User: An arginine juts from a mostly hydrophobic helix at this site on the target, a redoxin domain-containing protein from Myxococcota. I have an 88-residue minibinder to go with it.

Target: MSPDVQLDSTAGRRIRLSDHRGQVLVLFYEAKGHNQTNEGLKSECAKLVEQGALGGRFDVLGVADLKGLGFGPVKAVVKRAVTAVAKGYGVSIAMDFTGALQDRLGLEGGTSTVAVLDPSGELVFQRSGALDAHDIERFYTIVGGCLGRPDFALPTAA

Starting binder: SKTKEELSEELEETIEELFKGVKILKKMSKDISEKTKEKIREELEELRELVEKAVENNASIEELKKVLDQIDDYFKFAGEQFFGRGFF

Here is the predicted structure of the unmutated complex.
Amino acid sequence: MSPDVQLDSTAGRRIRLSDHRGQVLVLFYEAKGHNQTNEGLKSECAKLVEQGALGGRFDVLGVADLKGLGFGPVKAVVKRAVTAVAKGYGVSIAMDFTGALQDRLGLEGGTSTVAVLDPSGELVFQRSGALDAHDIERFYTIVGGCLGRPDFALPTAA
Amino acid sequence: SKTKEELSEELEETIEELFKGVKILKKMSKDISEKTKEKIREELEELRELVEKAVENNASIEELKKVLDQIDDYFKFAGEQFFGRGFF
Repeated sequence: MSPDVQLDSTAGRRIRLSDHRGQVLVLFYEAKGHNQTNEGLKSECAKLVEQGALGGRFDVLGVADLKGLGFGPVKAVVKRAVTAVAKGYGVSIAMDFTGALQDRLGLEGGTSTVAVLDPSGELVFQRSGALDAHDIERFYTIVGGCLGRPDFALPTAA
Repeated sequence: SKTKEELSEELEETIEELFKGVKILKKMSKDISEKTKEKIREELEELRELVEKAVENNASIEELKKVLDQIDDYFKFAGEQFFGRGFF
């Protein structure tokens, strides 16, 4: 049984990992100060989702690593602050105040972690820090394999 | 819809919770300059004064809602200082 994690989101509803079964899901799990580390890859993945080229078989979820900030008045302020920023940029992100997603998937916290879940919910790729060219090539290969598209490549800016 | 009394109470509670949370967050945030922390504090003090005056002056529901909008603006400002932009 794949772990099912529920997280609050900035859109005012809870996000469940099980809702993404049947999709390749790319997770951007980012702590304070690390949200720009893989901005290029994040932007390319978002373009793929918006263009609809993969027919809903591919999705992206941004998750704020807020572990340790889930207490008392701090949680209230952080939740409203992150929500206000996300709304200002027209995006929705999930918020992990407890490290539940780290624990269930074995993700590195306190950094920028890129992860891929296959359509069955299995973790098939994880890399922390800034992904180099080799990491990005491996990312493409794994995502393409999950989609049944061995020549898969993410679109790049013209 | 909320009464003036309910809105006034909500504003006062929100500002007090905000002060408590921001104070702790500033102490936890070693990557933020002292200049930025001072701006965070100054903006919050101005917001508190605005809430206090609105309540003391028996402000209309419309005026109280404008103060709520300014609180939302402050949350965006504070969020950008504590957490940065690139969220997705």

How do they meet?

Reply: The binder's first and third helices lie against the target helix carrying that arginine, R80, and its tail reaches toward the target's K42 and I93. All structures and outcomes here come from computational prediction, with nothing measured. Each design is compared with the template, the best design so far.

User: Does E17M/F75K make the binder less effective?

Reply: Yes, far less effective in the prediction, with no reliable placement on the target. In the template, E17 on the binder's first helix touches target A76, while F75 on its third lies against target V77, R80 and A81. Lysine probably suits that greasy patch and its positive neighbor poorly, though E17M may contribute.

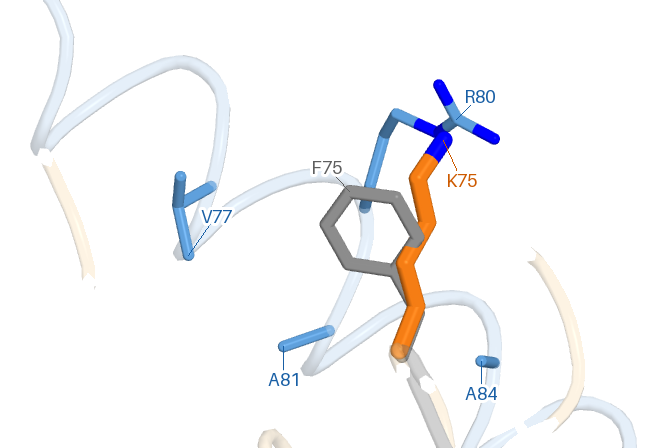
F75K overlaid on the earlier pose near target V77, R80 and A81, with the old side chain gray, the new one orange and target residues blue. Dashes in these pictures mark polar contacts in a single prediction; the discussion ignores those that don't recur across predictions.

User: Is binding better after G21L/E80S, or not?

Reply: It is predicted to be far worse, and no dependable complex emerges. Binder G21 only grazes target P73, V74 and V77, so leucine may crowd the helices where they meet. Serine also shortens the binder's E80, which rests on target V85.

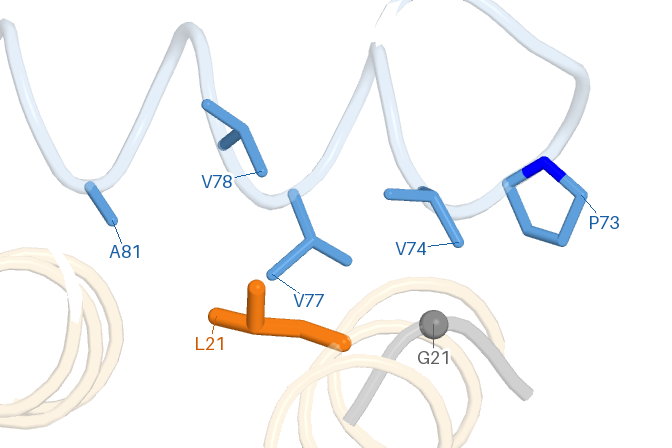
G21L overlaid on the earlier pose near target P73, V74 and V77.

User: Does D72E/F82E make the binder stick better?

Reply: No, it makes predicted binding worse. On the binder's third helix, E72 keeps the aspartate's salt bridge to target R80, and E82 forms one with target K32, which the phenylalanine merely brushed. But binder F83 loses target L69. Perhaps an exposed charge pair cannot repay that lost hydrophobic contact.

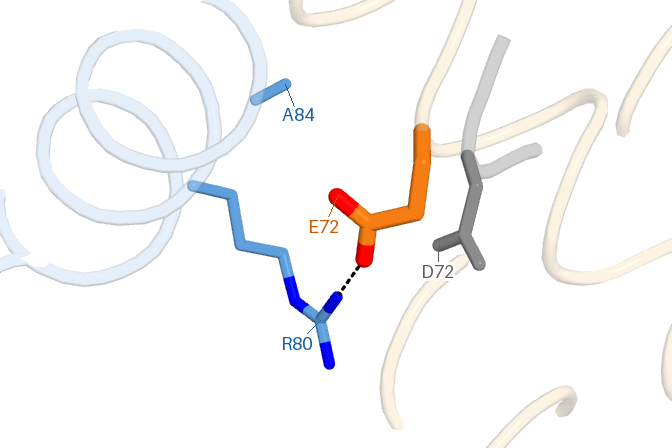
D72E beside target R80 and A84.

User: Does T14W/I71D give better affinity than the template has?

Reply: No, far poorer predicted affinity, without a trustworthy pose. Binder T14 and I71 both sit at the fringe of target R80. Aspartate might seem a natural partner for it, but replacing isoleucine could unsettle the binder's own core, and tryptophan may be too bulky.

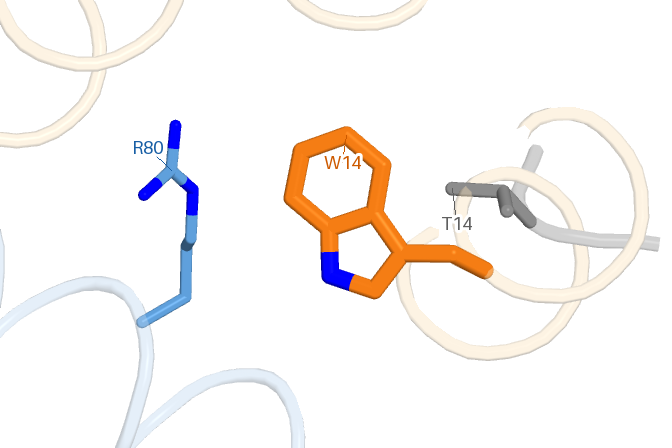
T14W near target R80.

User: Does F87P/F88Y strengthen or weaken the complex?

Reply: It strengthens the modelled complex, and this design becomes the template. In the binder's tail, F87 lay against target V85 and I93. P87 instead touches target Y89 and makes a backbone hydrogen bond to K42. Binder residue 88, previously in faint contact, now settles against target N35, A64 and I93. Proline's rigidity may help seat the terminal ring, although the mutations are not separated.

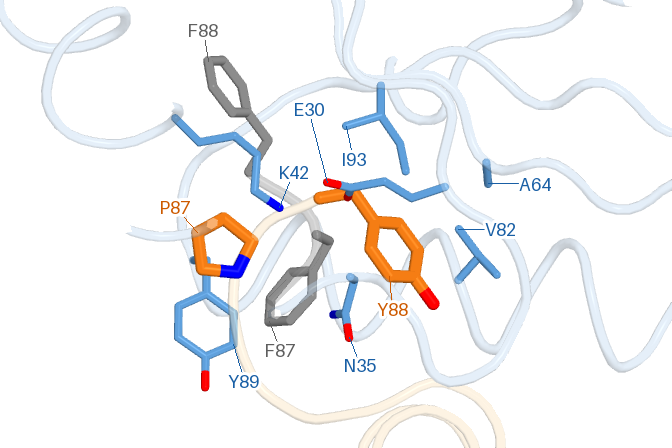
F87P and F88Y among target N35, K42, A64, Y89 and I93.

User: Does L25W/F75Q leave the binder less effective?

Reply: Yes, far less by prediction, and its position becomes uncertain. Binder L25 in the first helix touches target V78, where tryptophan may not fit. Polar glutamine is probably also a weak substitute for the ring covering target V77, R80 and A81.

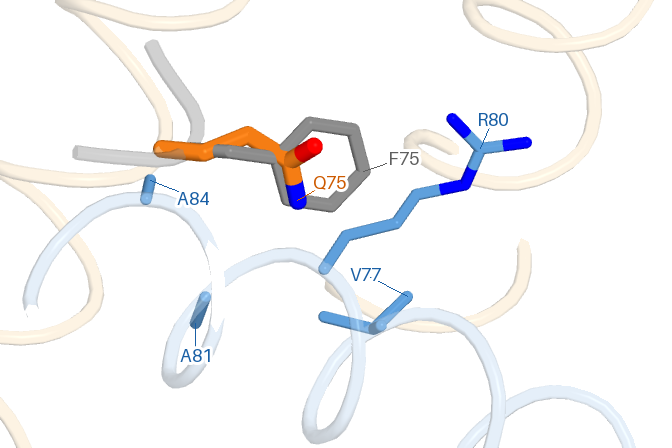
F75Q near target V77, R80 and A81.

User: Is binding better after K76F/Y88F?

Reply: Better, yes, in the prediction, so both mutations pass into the template. K76 on the binder's third helix touched only target A84, whereas F76 spreads across A84, V85, G88 and Y89, a largely nonpolar surface that should welcome a ring. The restored F88 keeps the tyrosine's partners and adds target V82. Binder E80 also gains a hydrogen bond to target Y89, and binder F83 a backbone one to target G33.

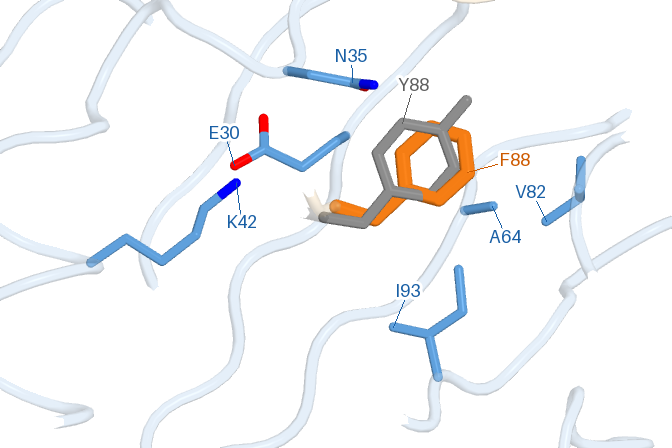
Y88F among target N35, A64, V82 and I93.

User: Does L18F/F75R help the binder stick?

Reply: No, computed binding is far worse. Binder L18 touched target V77, but F18 finds no lasting partner. R75 gives up target V77 and A81 and brings its positive charge close to R80, a likely repulsion. Binder E17 gains a salt bridge to R80, yet the first helix loses target F71 and V78.

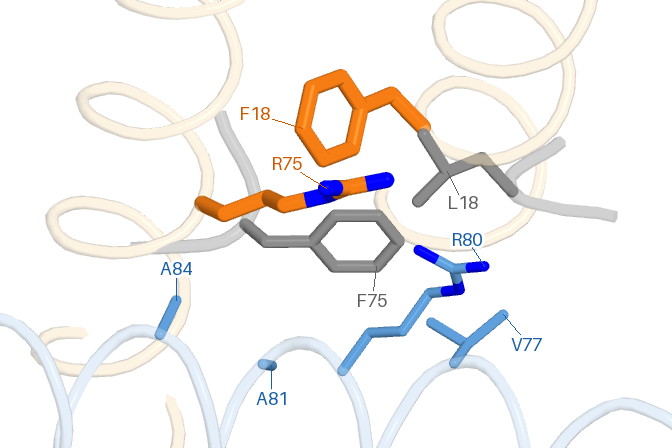
F75R and L18F around target V77, R80 and A81.

User: Does F75W/P87K improve on the template's affinity?

Reply: No, predicted affinity is poorer. W75 keeps the phenylalanine's partners, though the binder's first helix rearranges its contacts, gaining some on target V77 and V78 while losing F71 and P73. K87 still touches target Y89 but lacks proline's V91 contact and backbone bond to K42. A looser tail or the larger ring could be responsible.

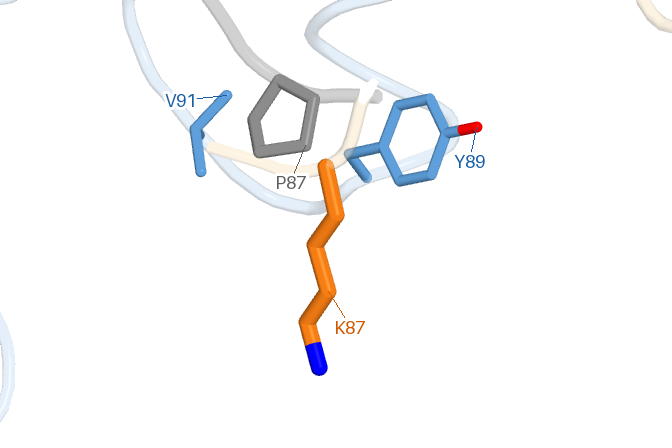
P87K beside target Y89 and V91.

User: Does G79F/E80Y strengthen or weaken the complex?

Reply: It greatly weakens the predicted complex. G79 on the binder's third helix lay just off target A81 and V85, while F79 presses on V77 and V78. Y80 touches target A84 and V85 but loses the glutamate's hydrogen bond to Y89. The binder shifts and its first helix changes partners, suggesting that the added bulk displaces it.

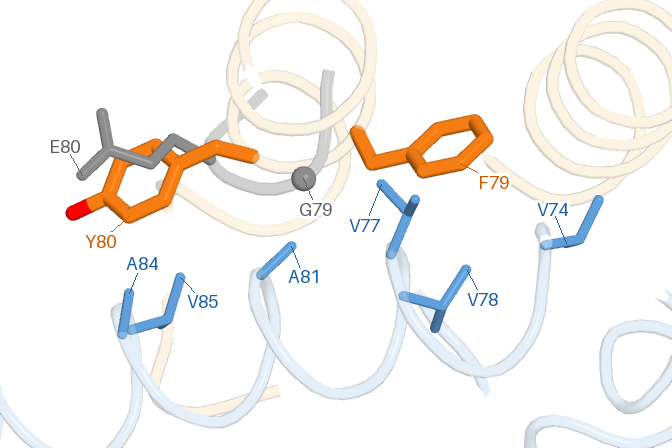
G79F and E80Y near target V77, V78, A84 and V85, with the old binder overlaid on the new pose.

User: Does I24P/F75Y make the binder less effective?

Reply: Yes, far less effective as modelled, with no convincing pose. Binder I24 contacts target F71 and V74, and proline there probably disrupts the first helix. That could mask whatever the modest change to tyrosine does against target V77, R80 and A81.

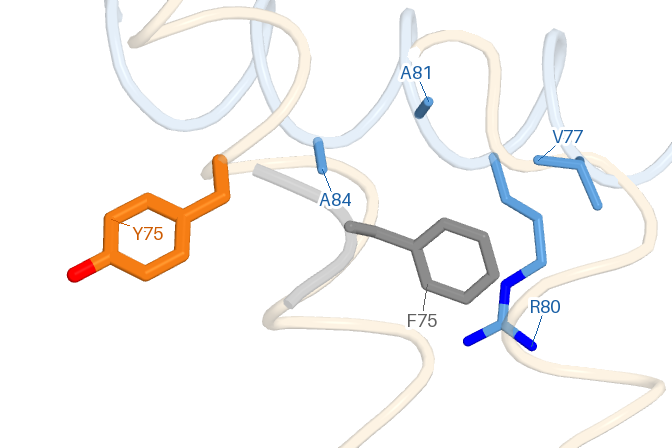
F75Y overlaid on the earlier pose near target V77, R80 and A81.

User: Is binding better after D31E/F88Y, or not?

Reply: Not better; it is predicted to be about the same, so the template stays. E31, in the loop after the binder's first helix, preserves the salt bridge to target K32. Y88 keeps target N35 and I93 but loses A64 and V82, and nearby backbone hydrogen bonds reshuffle. Either ring seems acceptable, which hints that K76F drove the earlier gain.

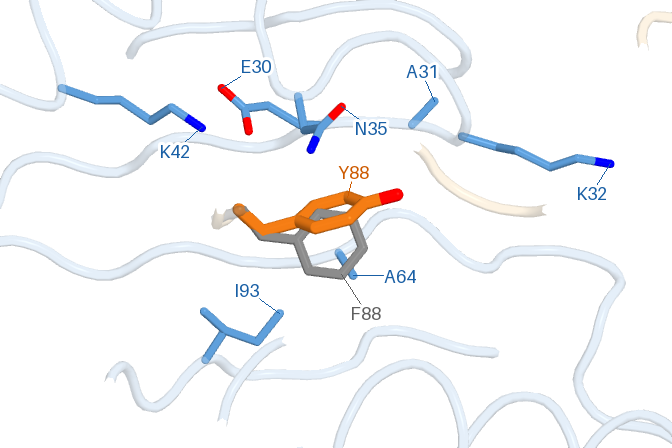
F88Y among target N35, A64 and I93.

User: Does E80R/F83D make the binder stick better?

Reply: No, predicted binding is far worse, and the binder cannot be placed reliably. Its F83, ending the third helix, nestles among target K32, L66, L69, V78 and V82. Burying aspartate in that mostly hydrophobic pocket is probably costly. E80R also removes the binder glutamate that bonds to target Y89.

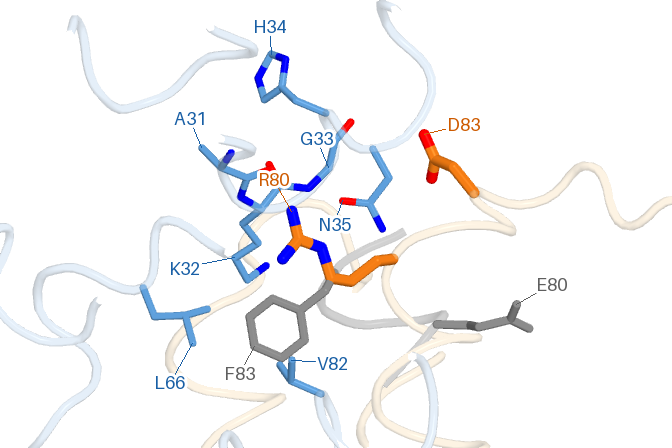
F83D and E80R overlaid on the earlier pose, with target K32, L66 and V82.

User: Does F76M/F88I give better affinity than the template has?

Reply: No, far poorer computed affinity. Binder M76 retains target A84, V85 and Y89 but misses G88. I88 abandons target N35, A64, V82 and I93 for K42, and the binder also loses hold around L69 and K32. The terminal pocket may need a flat ring, though methionine could share the blame.

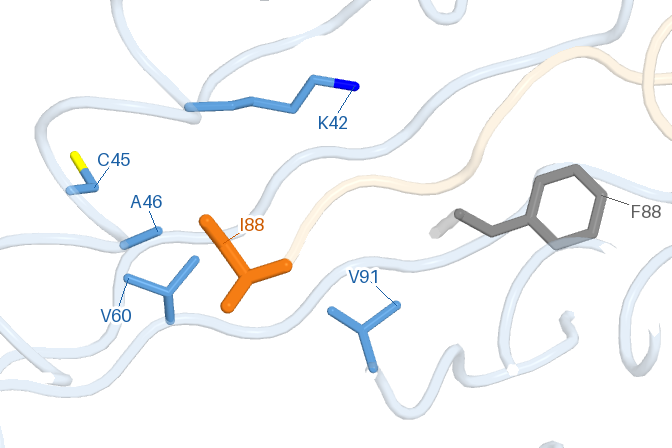
F88I near target K42 and V91, with the old binder overlaid on the new pose.

User: Does G21M/M28A strengthen or weaken the complex?

Reply: It weakens the modelled complex greatly. Binder M21 reaches target V77 and A81, but A28 loses methionine's contacts with target L69 and F71. Despite gains elsewhere, including a salt bridge from binder E17 to target R80, the first helix lets go of target P73. As with leucine, bulk at 21 may pry the helices apart.

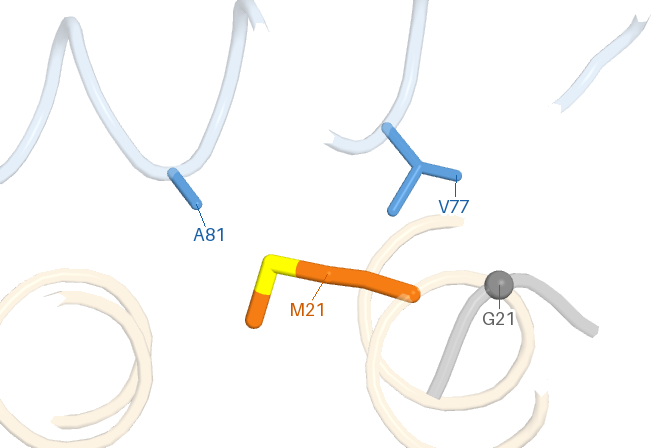
G21M near target V77 and A81, with the old binder overlaid on the new pose.

User: Does R85K/P87F leave the binder less effective?

Reply: Yes, far less in the prediction. In the binder's tail, R85 only skimmed the target, and K85 makes a backbone hydrogen bond to target N35. F87 trades proline's contacts with target K42, Y89 and V91 for A64 and V82, where the template seats F88. Binder F83 also loses its backbone bond to target G33, so the tail may be out of register.

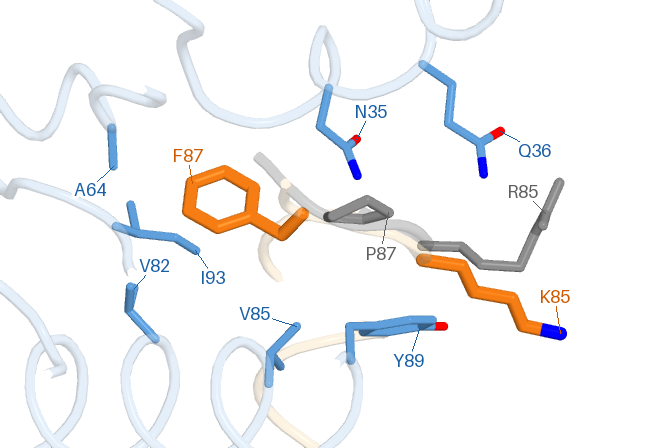
P87F and R85K among target N35, A64, V82 and Y89.

User: Which design is best overall?

Reply: The template from the K76F/Y88F step, predicted to bind far better than the starting binder. Because residue 88 returns to phenylalanine, its net mutations are K76F/F87P.

Final binder: SKTKEELSEELEETIEELFKGVKILKKMSKDISEKTKEKIREELEELRELVEKAVENNASIEELKKVLDQIDDYFFFAGEQFFGRGPF

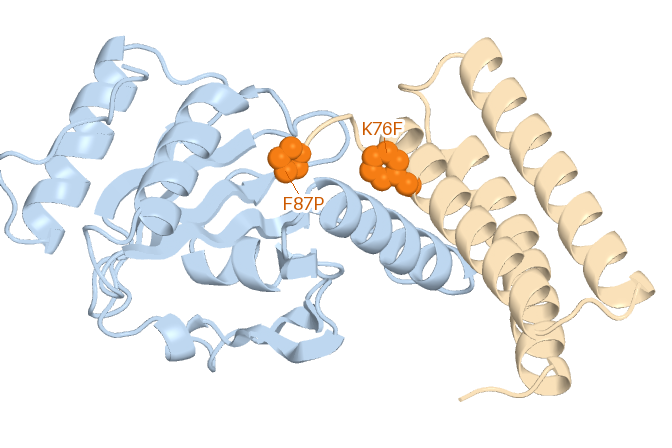
The final complex, with the target pale blue, the binder pale orange and side chains that differ from the start as orange spheres.

User: What does this target want from a binder?

Reply: The predictions favor hydrophobic coverage anchored by aromatic rings, though paired mutations make each position's role an inference. Binder F75 covers target V77, R80 and A81, F76 spans the patch from A84 to Y89, and F83 fills the pocket by L66, L69 and V82. The tail does best with proline at 87 and phenylalanine or tyrosine at 88, against target N35 and I93.

Along the binder's first helix, L18, I24, L25 and M28 supply aliphatic contacts. At the edges, acidic binder residues 31 and 72 pair with target K32 and R80, and binder E80 hydrogen-bonds to target Y89.

The predictions disfavor bulk at binder G21 and G79, charged or polar replacements for F75 and F83, proline within the first helix, and exchanging established hydrophobic contacts for extra salt bridges.